Researcher: The target is a Nuclear transport factor 2 family protein from Pseudomonadota, and the binder is an 84-residue minibinder. No binding has been measured here: the structures and the outcomes alike are computed predictions.
Target sequence: MLTTIQSHSSTPAGLHPAVAPSLAKWHAMIDSQDLGGLGAITHPDVVFRSPIAFSPYHTAAALELALTTVLQVFEDFTYHRQLASDDGLSVVLEFSARVGDKNLKGIDFIRFDKAGKIVDFEVMVRPLSGLQALGAEMGARIGQPLSAYKAKLAQSPMD
Starting binder sequence: SMTKAEKLLREFGKTVREAKKDPKNRPKLVKKLIKISDKILAEGPSMNTLEMLHAKAFSAKIIAPKNPEAAELEKKVFKVIEEN

Predicted complex (target, then binder):
Amino acid sequence: MLTTIQSHSSTPAGLHPAVAPSLAKWHAMIDSQDLGGLGAITHPDVVFRSPIAFSPYHTAAALELALTTVLQVFEDFTYHRQLASDDGLSVVLEFSARVGDKNLKGIDFIRFDKAGKIVDFEVMVRPLSGLQALGAEMGARIGQPLSAYKAKLAQSPMD
Amino acid sequence: SMTKAEKLLREFGKTVREAKKDPKNRPKLVKKLIKISDKILAEGPSMNTLEMLHAKAFSAKIIAPKNPEAAELEKKVFKVIEEN
């Protein structure tokens, strides 16, 4: 089954000047389903907050693994409303998608630093049945490596 | 300054992107990924570098789902993570 991704790119007002180009790159990567440029807009110490587990992941690797995998899981992914915080460094990107026969809505709540690098990436999803379907597919595909990344990094906090 | 392993990881990532864009040469590019991965592993990389190598090897498996060498590459790197 081919995954169709559409983005209705309207740039939210009030973006910090360094954020606007990074957000444009983000939309281009989603539109092309090619996350090869993710590293260029991501801080190496990025924090990823999944909608499934409360404890965050403190690795760019976890973010990359989760995002590349979820592009295989989501069908009919579409962005809708986009909002920016007062300082222009955080954005909320509302999306809809389907996992199997379960429709879901969610947000990508993304914070950038003043160099335009993603430093915090949080995903929230509703309703419960959609979140459960997403969690099952993501867990089956990457649950083991994601758990291993969290455990190893937490035991070696020093760079 | 980048370590040798970090420079090799950049080359690995570029090769994954090249493999995605070039189906005809993809099997050859997967063999190149294996060689780069072996060089990275020989450097005794940090856990952060090793996890990033694994995430990119996982992406290579997605790109080449019927290539057993891509699947074996991903498993090998993950096993090193589990053993450290």

Researcher: Trial 1 makes one substitution in the starting design, A55Y, on the binder's helix 3. What does A55 do before the change, and how does Y55 fare?

Modeller: A55 sits against the target's A61, and its backbone hydrogen-bonds to the target's Y149. A55Y underperforms in silico by a wide margin, so the starting design remains the baseline. The model finds no placement for the variant that it trusts, so there are no new contacts to read. The likely reason is size: a large aromatic ring replaces a single methyl group where the helix runs close to the target.

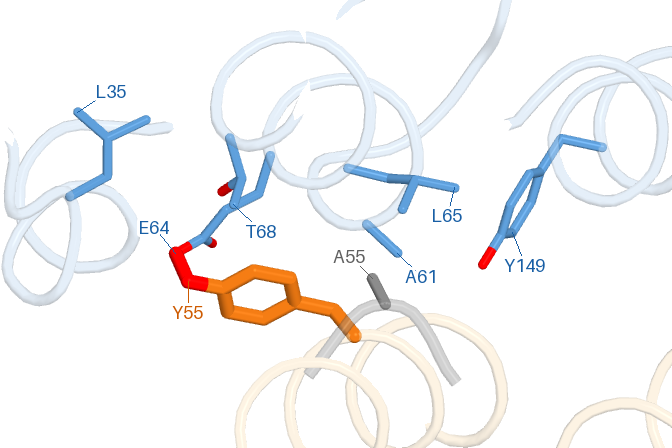
Close-up of A55Y near the target's A61, L65 and Y149, with the old side chain in gray, the new one in orange and the target's residues in blue. In every panel, a dashed line is a polar contact in that particular model; the description keeps to bonds found in a majority of the models.

Researcher: Trial 2 brings two substitutions together on helix 3, H54A and S59E. What is at stake at each position?

Modeller: H54 rests on the target's P145 and hydrogen-bonds with Y149, while S59 has only slight contact with T68. The predicted effect of the pair is strongly negative, and the baseline stays put. Again the variant has no reliable pose. Alanine cannot replace the histidine's ring or its hydrogen bond, and a glutamate at 59 may sit uncomfortably near the target's acidic E64. Either change could be to blame, and this trial cannot separate them.

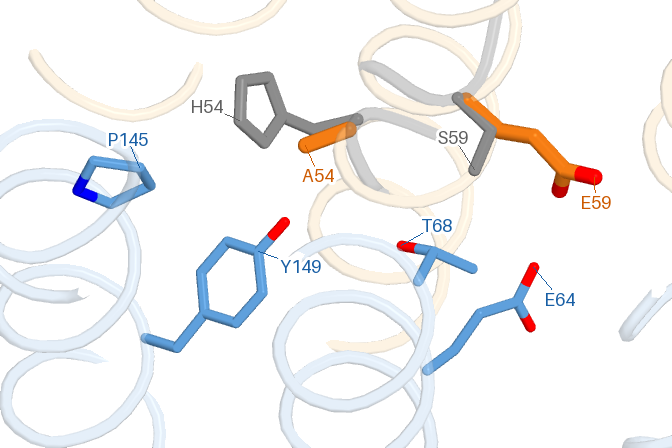
H54A and S59E, laid onto the earlier design's pose, with the target's E64, T68, P145 and Y149.

Researcher: Trial 3 returns to position 55 with A55I. Isoleucine is smaller than tyrosine and has no ring. Does that matter?

Modeller: The residue being replaced is the same A55, touching A61 and bonding to Y149 through its backbone. A55I also falls far below the baseline in silico, which therefore does not change. No dependable pose comes out of the prediction. Since an aliphatic side chain fails as the aromatic one does, bulk itself looks like the problem, though that remains an inference.

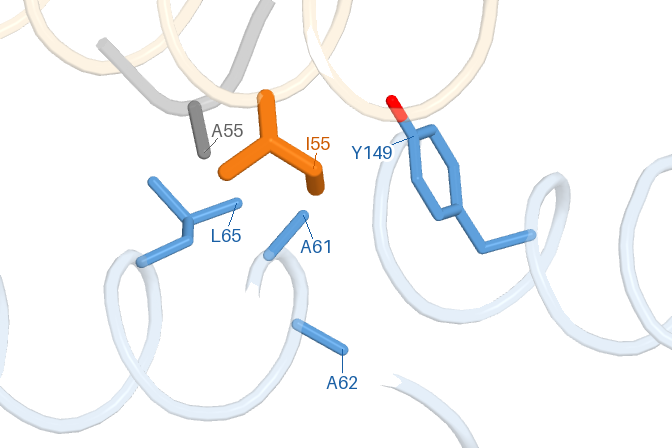
A55I beside the target's A61, A62, L65 and Y149.

Researcher: Trial 4 is M52Y, still on helix 3. What does the methionine touch?

Modeller: M52 lies against two small target residues, A60 and A61. With tyrosine there, the design underperforms in silico, again by a large margin, and the baseline holds. The model cannot place this variant with confidence either. A plausible reading is that a rigid ring fits less easily than a flexible methionine chain against that surface.

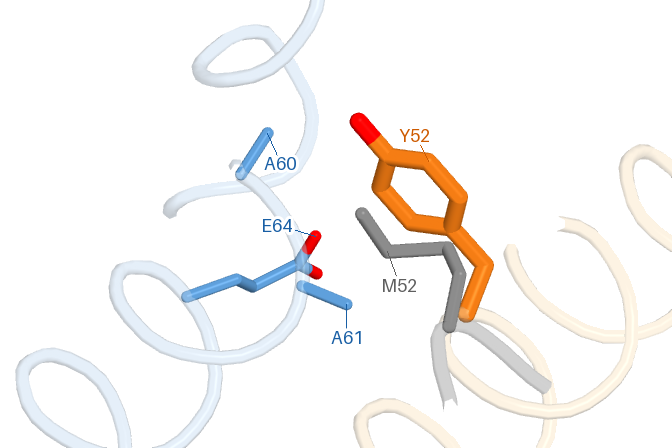
M52Y facing the target's A60, A61 and E64.

Researcher: Trial 5 changes two separate places at once: R17I on helix 1 and M47D at the start of helix 3. What do the original residues contribute?

Modeller: The side chain of R17 hydrogen-bonds to the backbone of G36, in a target loop, and also rests on that glycine. M47 lies against the target's K152. The predicted effect of the double substitution is heavily negative, so the starting design is still the baseline. No trustworthy pose is available. Isoleucine cannot make the arginine's hydrogen bond, which may contribute. An aspartate near K152 has a favorable charge on paper, but the pair gives no way to judge M47D alone.

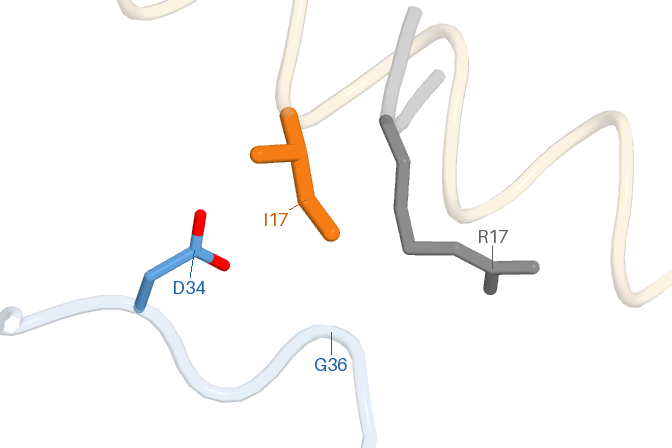
R17I near the target's D34 and G36.

Researcher: Trial 6 is F58Y, which adds one hydroxyl group to an aromatic ring in the middle of helix 3. What does F58 hold on to?

Modeller: F58 nestles against the target's L65 and I142, both hydrophobic. F58Y outperforms the baseline in silico, a plain gain, and becomes the new baseline. Y58 keeps both of those contacts. Nearby, A55 now also reaches L65, and S59 forms a hydrogen bond with T68. The ring seems to preserve the greasy contact while its neighbors settle slightly better, but no contact of the new hydroxyl itself appears, so its part in the gain is unexplained.

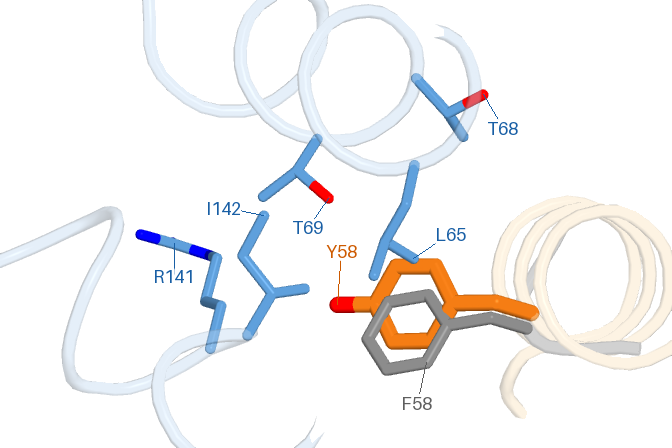
F58Y among the target's L65, T68, T69, R141 and I142.

Researcher: Trial 7 builds on the Y58 design with I81D, on helix 4. What is I81 doing?

Modeller: Its one listed contact with the target is a backbone hydrogen bond to K152. I81D underperforms in silico by a wide margin, and the Y58 design stays as the baseline. The variant has no pose worth reading. Because the listed bond comes from the backbone, the side chain's role is not visible in the contacts. It may be buried within the binder itself, where a charged aspartate would be costly.

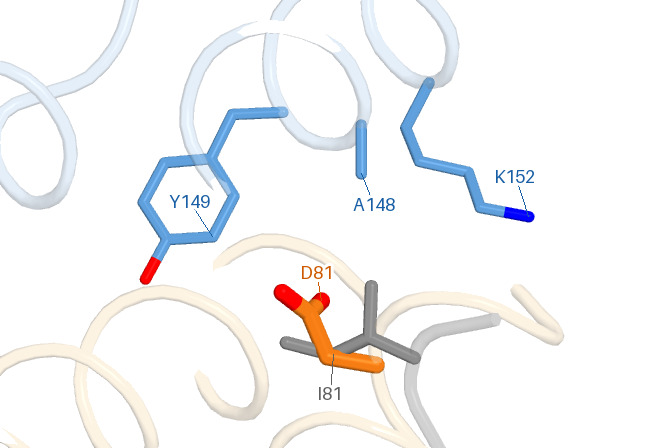
I81D, laid onto the earlier design's pose, with the target's A148, Y149 and K152.

Researcher: Trial 8 is K56R on helix 3, which swaps one positive charge for another. What does the lysine pair with?

Modeller: K56 forms a salt bridge with the target's E64. Despite the matching charge, the predicted effect of K56R is strongly negative, and the baseline is unchanged. Here the model does give contacts, and R56 keeps the salt bridge. M52 now touches E64, H54 touches Y149, and Y58 hydrogen-bonds to the backbone of R141, while the bond between S59 and T68 disappears. That one loss seems too small to account for the drop, so the contacts leave it largely unexplained.

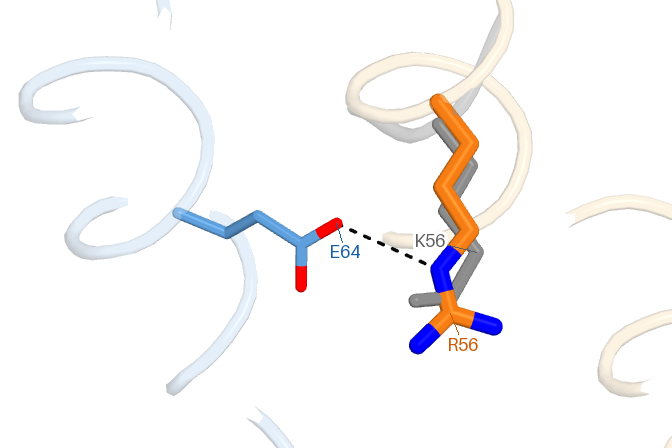
K56R opposite the target's E64.

Researcher: Trial 9 pairs H54F with E82R, the second on helix 4. What would be given up?

Modeller: H54 offers its contact with P145 and its hydrogen bond with Y149; E82 hydrogen-bonds with the target's Q144. Together the two substitutions leave the design far short of the baseline in silico, so nothing is carried forward. No confident arrangement emerges. Phenylalanine keeps an aromatic ring but cannot hydrogen-bond as histidine does, which could matter at Y149. The share belonging to E82R stays unknown.

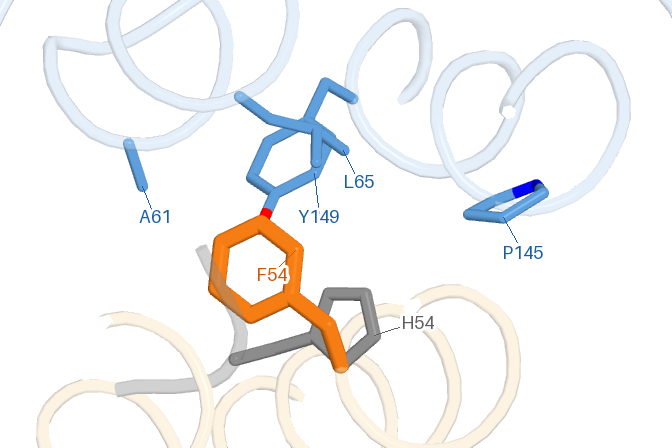
H54F near the target's A61, L65, P145 and Y149.

Researcher: Trial 10 changes position 54 alone, with H54T. Threonine is small but can still hydrogen-bond. How does it compare?

Modeller: The histidine it replaces is the one resting on P145 and bonded with Y149. H54T underperforms in silico, and by a lot; the Y58 design remains the baseline. The model offers no reliable pose. Threonine is polar but lacks the ring, so the site seems to need both the histidine's size and its polarity. As a single substitution, this is the clearest sign so far that position 54 matters in its own right.

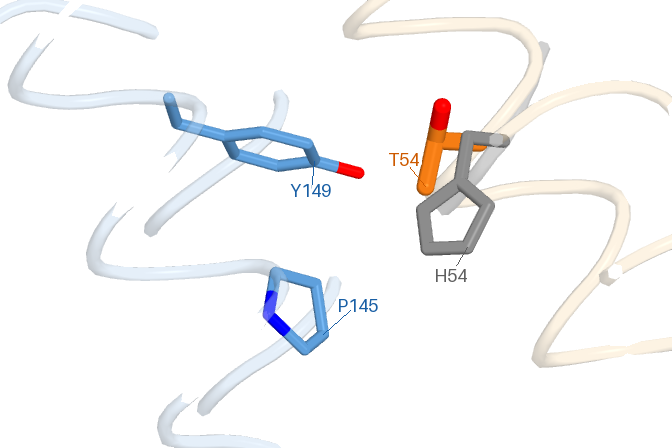
H54T, laid onto the earlier design's pose, with the target's P145 and Y149.

Researcher: Trial 11 is I81A. The side chain stays nonpolar but shrinks. What follows?

Modeller: The backbone bond from I81 to K152 is again the only listed contact at stake. The predicted effect is negative and large, so the baseline stands. Once more, the variant cannot be placed with confidence. Alanine carries no charge, so charge cannot be the whole story at 81. Loss of hydrophobic bulk, perhaps inside the binder, would fit both this result and that of aspartate.

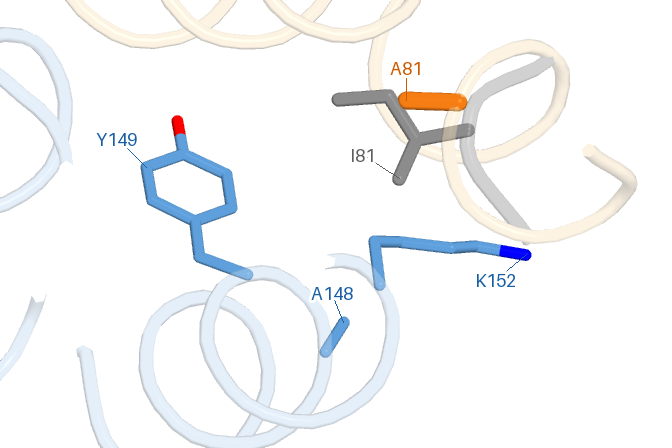
I81A, laid onto the earlier design's pose, with the target's A148, Y149 and K152.

Researcher: Trial 12 is E82K, which reverses the charge at position 82 with no other change. What happens to the contact with Q144?

Modeller: E82 hydrogen-bonds with Q144 in the baseline. E82K performs on par with the baseline in silico, so the Y58 design is kept. The bond to Q144 is gone, and K82 has only a faint contact with the target's K152, a residue of like charge. The level result suggests that the glutamate's bond contributes little to predicted binding.

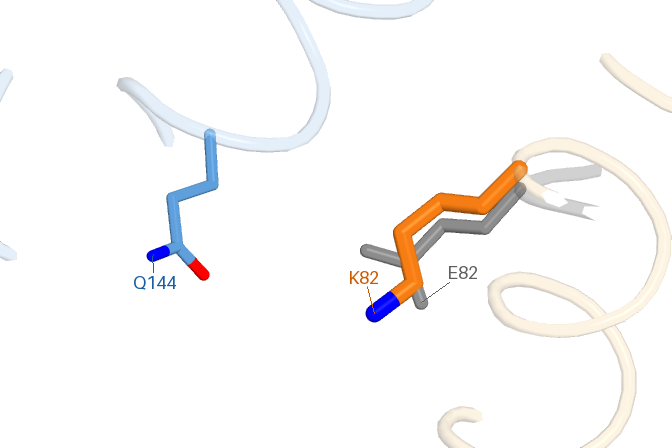
E82K near the target's Q144.

Researcher: Trial 13 is A55F. What does A55 touch in the current baseline?

Modeller: It now meets A61, E64 and L65, and its backbone still bonds to Y149. A55F falls well below the baseline in silico, which is retained. There is no credible pose to examine. Phenylalanine lacks tyrosine's hydroxyl, so that group is not needed to explain the failures at 55; lack of room is the simplest reading that covers tyrosine, isoleucine and phenylalanine.

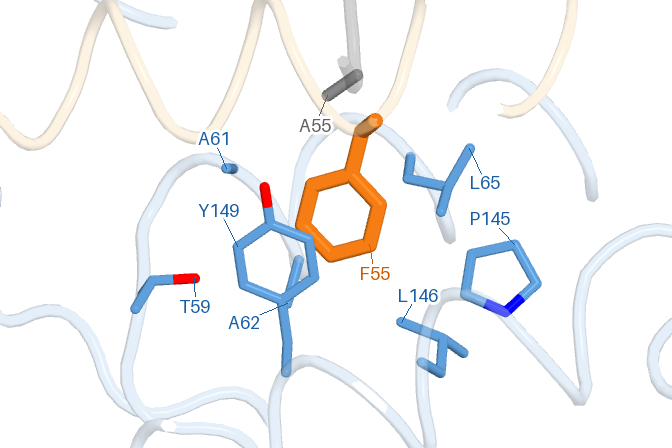
A55F among the target's T59, A61, A62, L65, P145, L146 and Y149.

Researcher: Trial 14 is E51I, on helix 3, replacing a charged side chain with a greasy one. What is E51 facing?

Modeller: E51 lies against Y149, and its backbone hydrogen-bonds to the same residue. E51I outperforms the baseline in silico, clearly though not hugely, and the design carrying both Y58 and I51 becomes the new baseline. I51 touches Y149 and also L153, and H54 gains contact with Y149, while A55 loses its touch on L65. A hydrophobic side chain probably suits an aromatic and a leucine better than a charged one does.

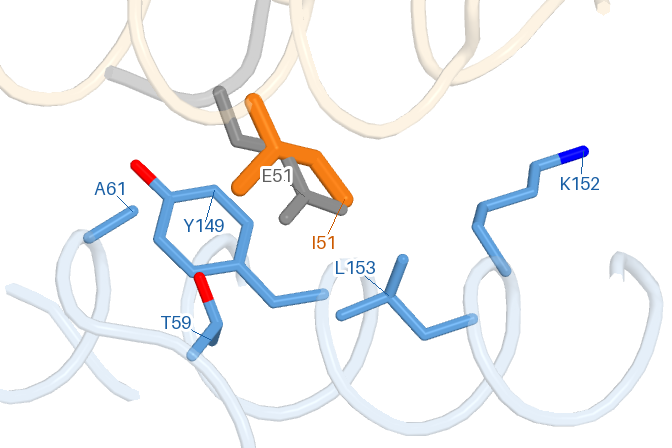
E51I near the target's T59, A61, Y149, K152 and L153.

Researcher: Trial 15 is M52D. Here a charged side chain replaces a hydrophobic one. How does it compare?

Modeller: M52 still sits on A60 and A61. The predicted effect of M52D is neutral: it ranks about level with the baseline, which is not replaced. D52 makes only light contact with T59 and A61. The methionine's contacts therefore seem dispensable in the predictions, and a short polar side chain appears tolerable here.

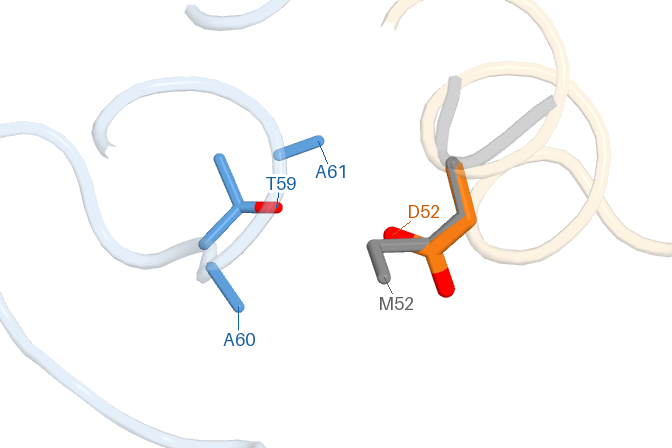
M52D near the target's T59, A60 and A61.

Researcher: Trial 16 combines R17D on helix 1 with S59R on helix 3. What do R17 and S59 touch beforehand?

Modeller: In this baseline, R17 rests on G36, and S59 hydrogen-bonds with T68. The pair outperforms the baseline in silico, a plain gain, and both substitutions are carried forward. D17 still touches G36. R59 reaches L35 and T68 and forms a salt bridge with E64. Elsewhere, K21 pairs with the target's D34, A55 touches E64, and Y58 hydrogen-bonds with T69. An arginine facing an acidic residue is sound chemistry, but R17D arrives with it, so the credit cannot be divided.

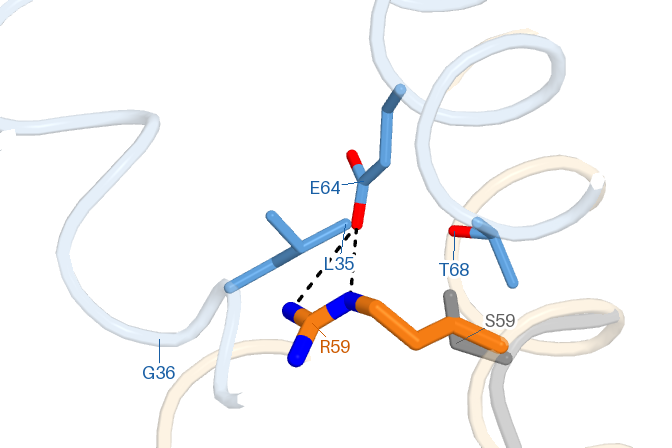
S59R beside the target's L35, G36, E64 and T68.

Researcher: Trial 17 pairs F78M with E82R, both on helix 4. What do these residues do in the new baseline?

Modeller: F78 lies across Q144, P145 and A148. E82 hydrogen-bonds with Q144, and its backbone does so with K152. The double substitution underperforms in silico by a large margin, so the baseline survives. No trusted pose is produced. Methionine is hydrophobic but not aromatic, so losing the ring may hurt; E82R is a second suspect, and the pair does not decide between them.

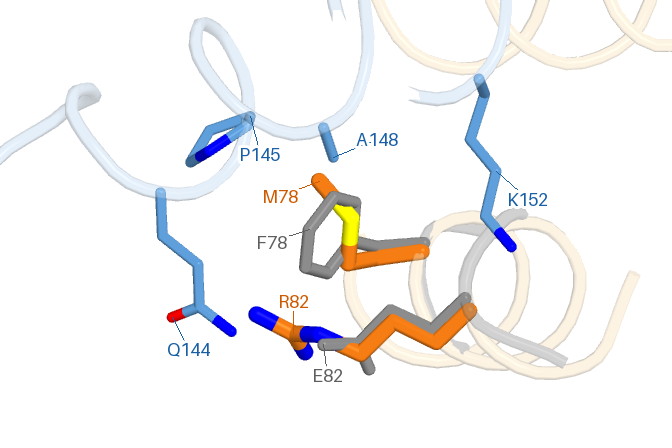
F78M and E82R, laid onto the earlier design's pose, with the target's Q144, P145, A148 and K152.

Researcher: Which design is the overall best, and how far has it come?

Modeller: It is the design from trial 16, which differs from the start by R17D, E51I, F58Y and S59R. It is predicted to be far better than the starting design, with a confident modelled interface.
Final binder sequence: SMTKAEKLLREFGKTVDEAKKDPKNRPKLVKKLIKISDKILAEGPSMNTLIMLHAKAYRAKIIAPKNPEAAELEKKVFKVIEEN

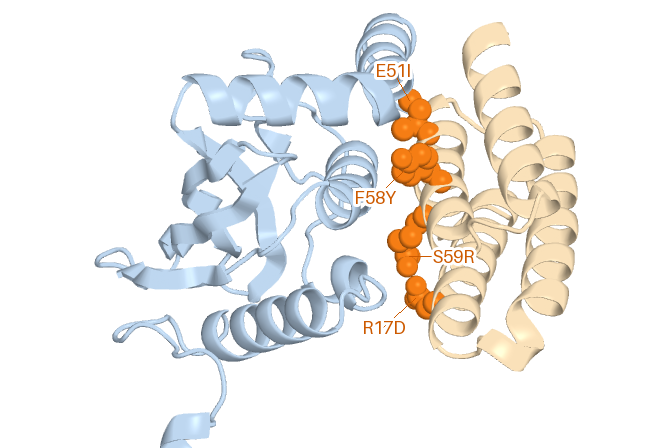
The whole final complex, with the target in pale blue, the binder in pale orange and the changed side chains, D17, I51, Y58 and R59, as orange spheres.

Researcher: What does this target want from a binder?

Modeller: The predictions favor helix 3 as the core of the interface. Position 55 should stay small, since every larger side chain tried there fails. Position 54 favors histidine, against P145 and Y149: threonine fails alone, and alanine and phenylalanine fail in pairs. At 58, a tyrosine against L65 and I142 does better than phenylalanine, and at 51 a hydrophobic isoleucine suits Y149 and L153 better than glutamate.

Researcher: And where does charge help?

Modeller: Around the acidic E64, where K56 and R59 both form salt bridges. Lysine is strongly preferred to arginine at 56, for reasons the contacts do not show. R59 looks favorable, but its gain is shared with D17. On helix 1, K20 and K21 meet the target's Q33 and D34, so positive charge seems fitting there, though neither lysine is varied.

Researcher: What about helix 4, and what is best avoided?

Modeller: Isoleucine should stay at 81, where both alanine and aspartate fail. An aromatic at 78 fits Q144, P145 and A148, though its replacement is tested only alongside E82R. Position 82 is more forgiving: glutamate and lysine rank about equally, while arginine appears only in failing pairs. Position 52 accepts methionine or aspartate, but tyrosine does badly there in the starting design. Above all, the predictions advise against adding bulk at 55, giving up the histidine at 54, or trimming the isoleucine at 81.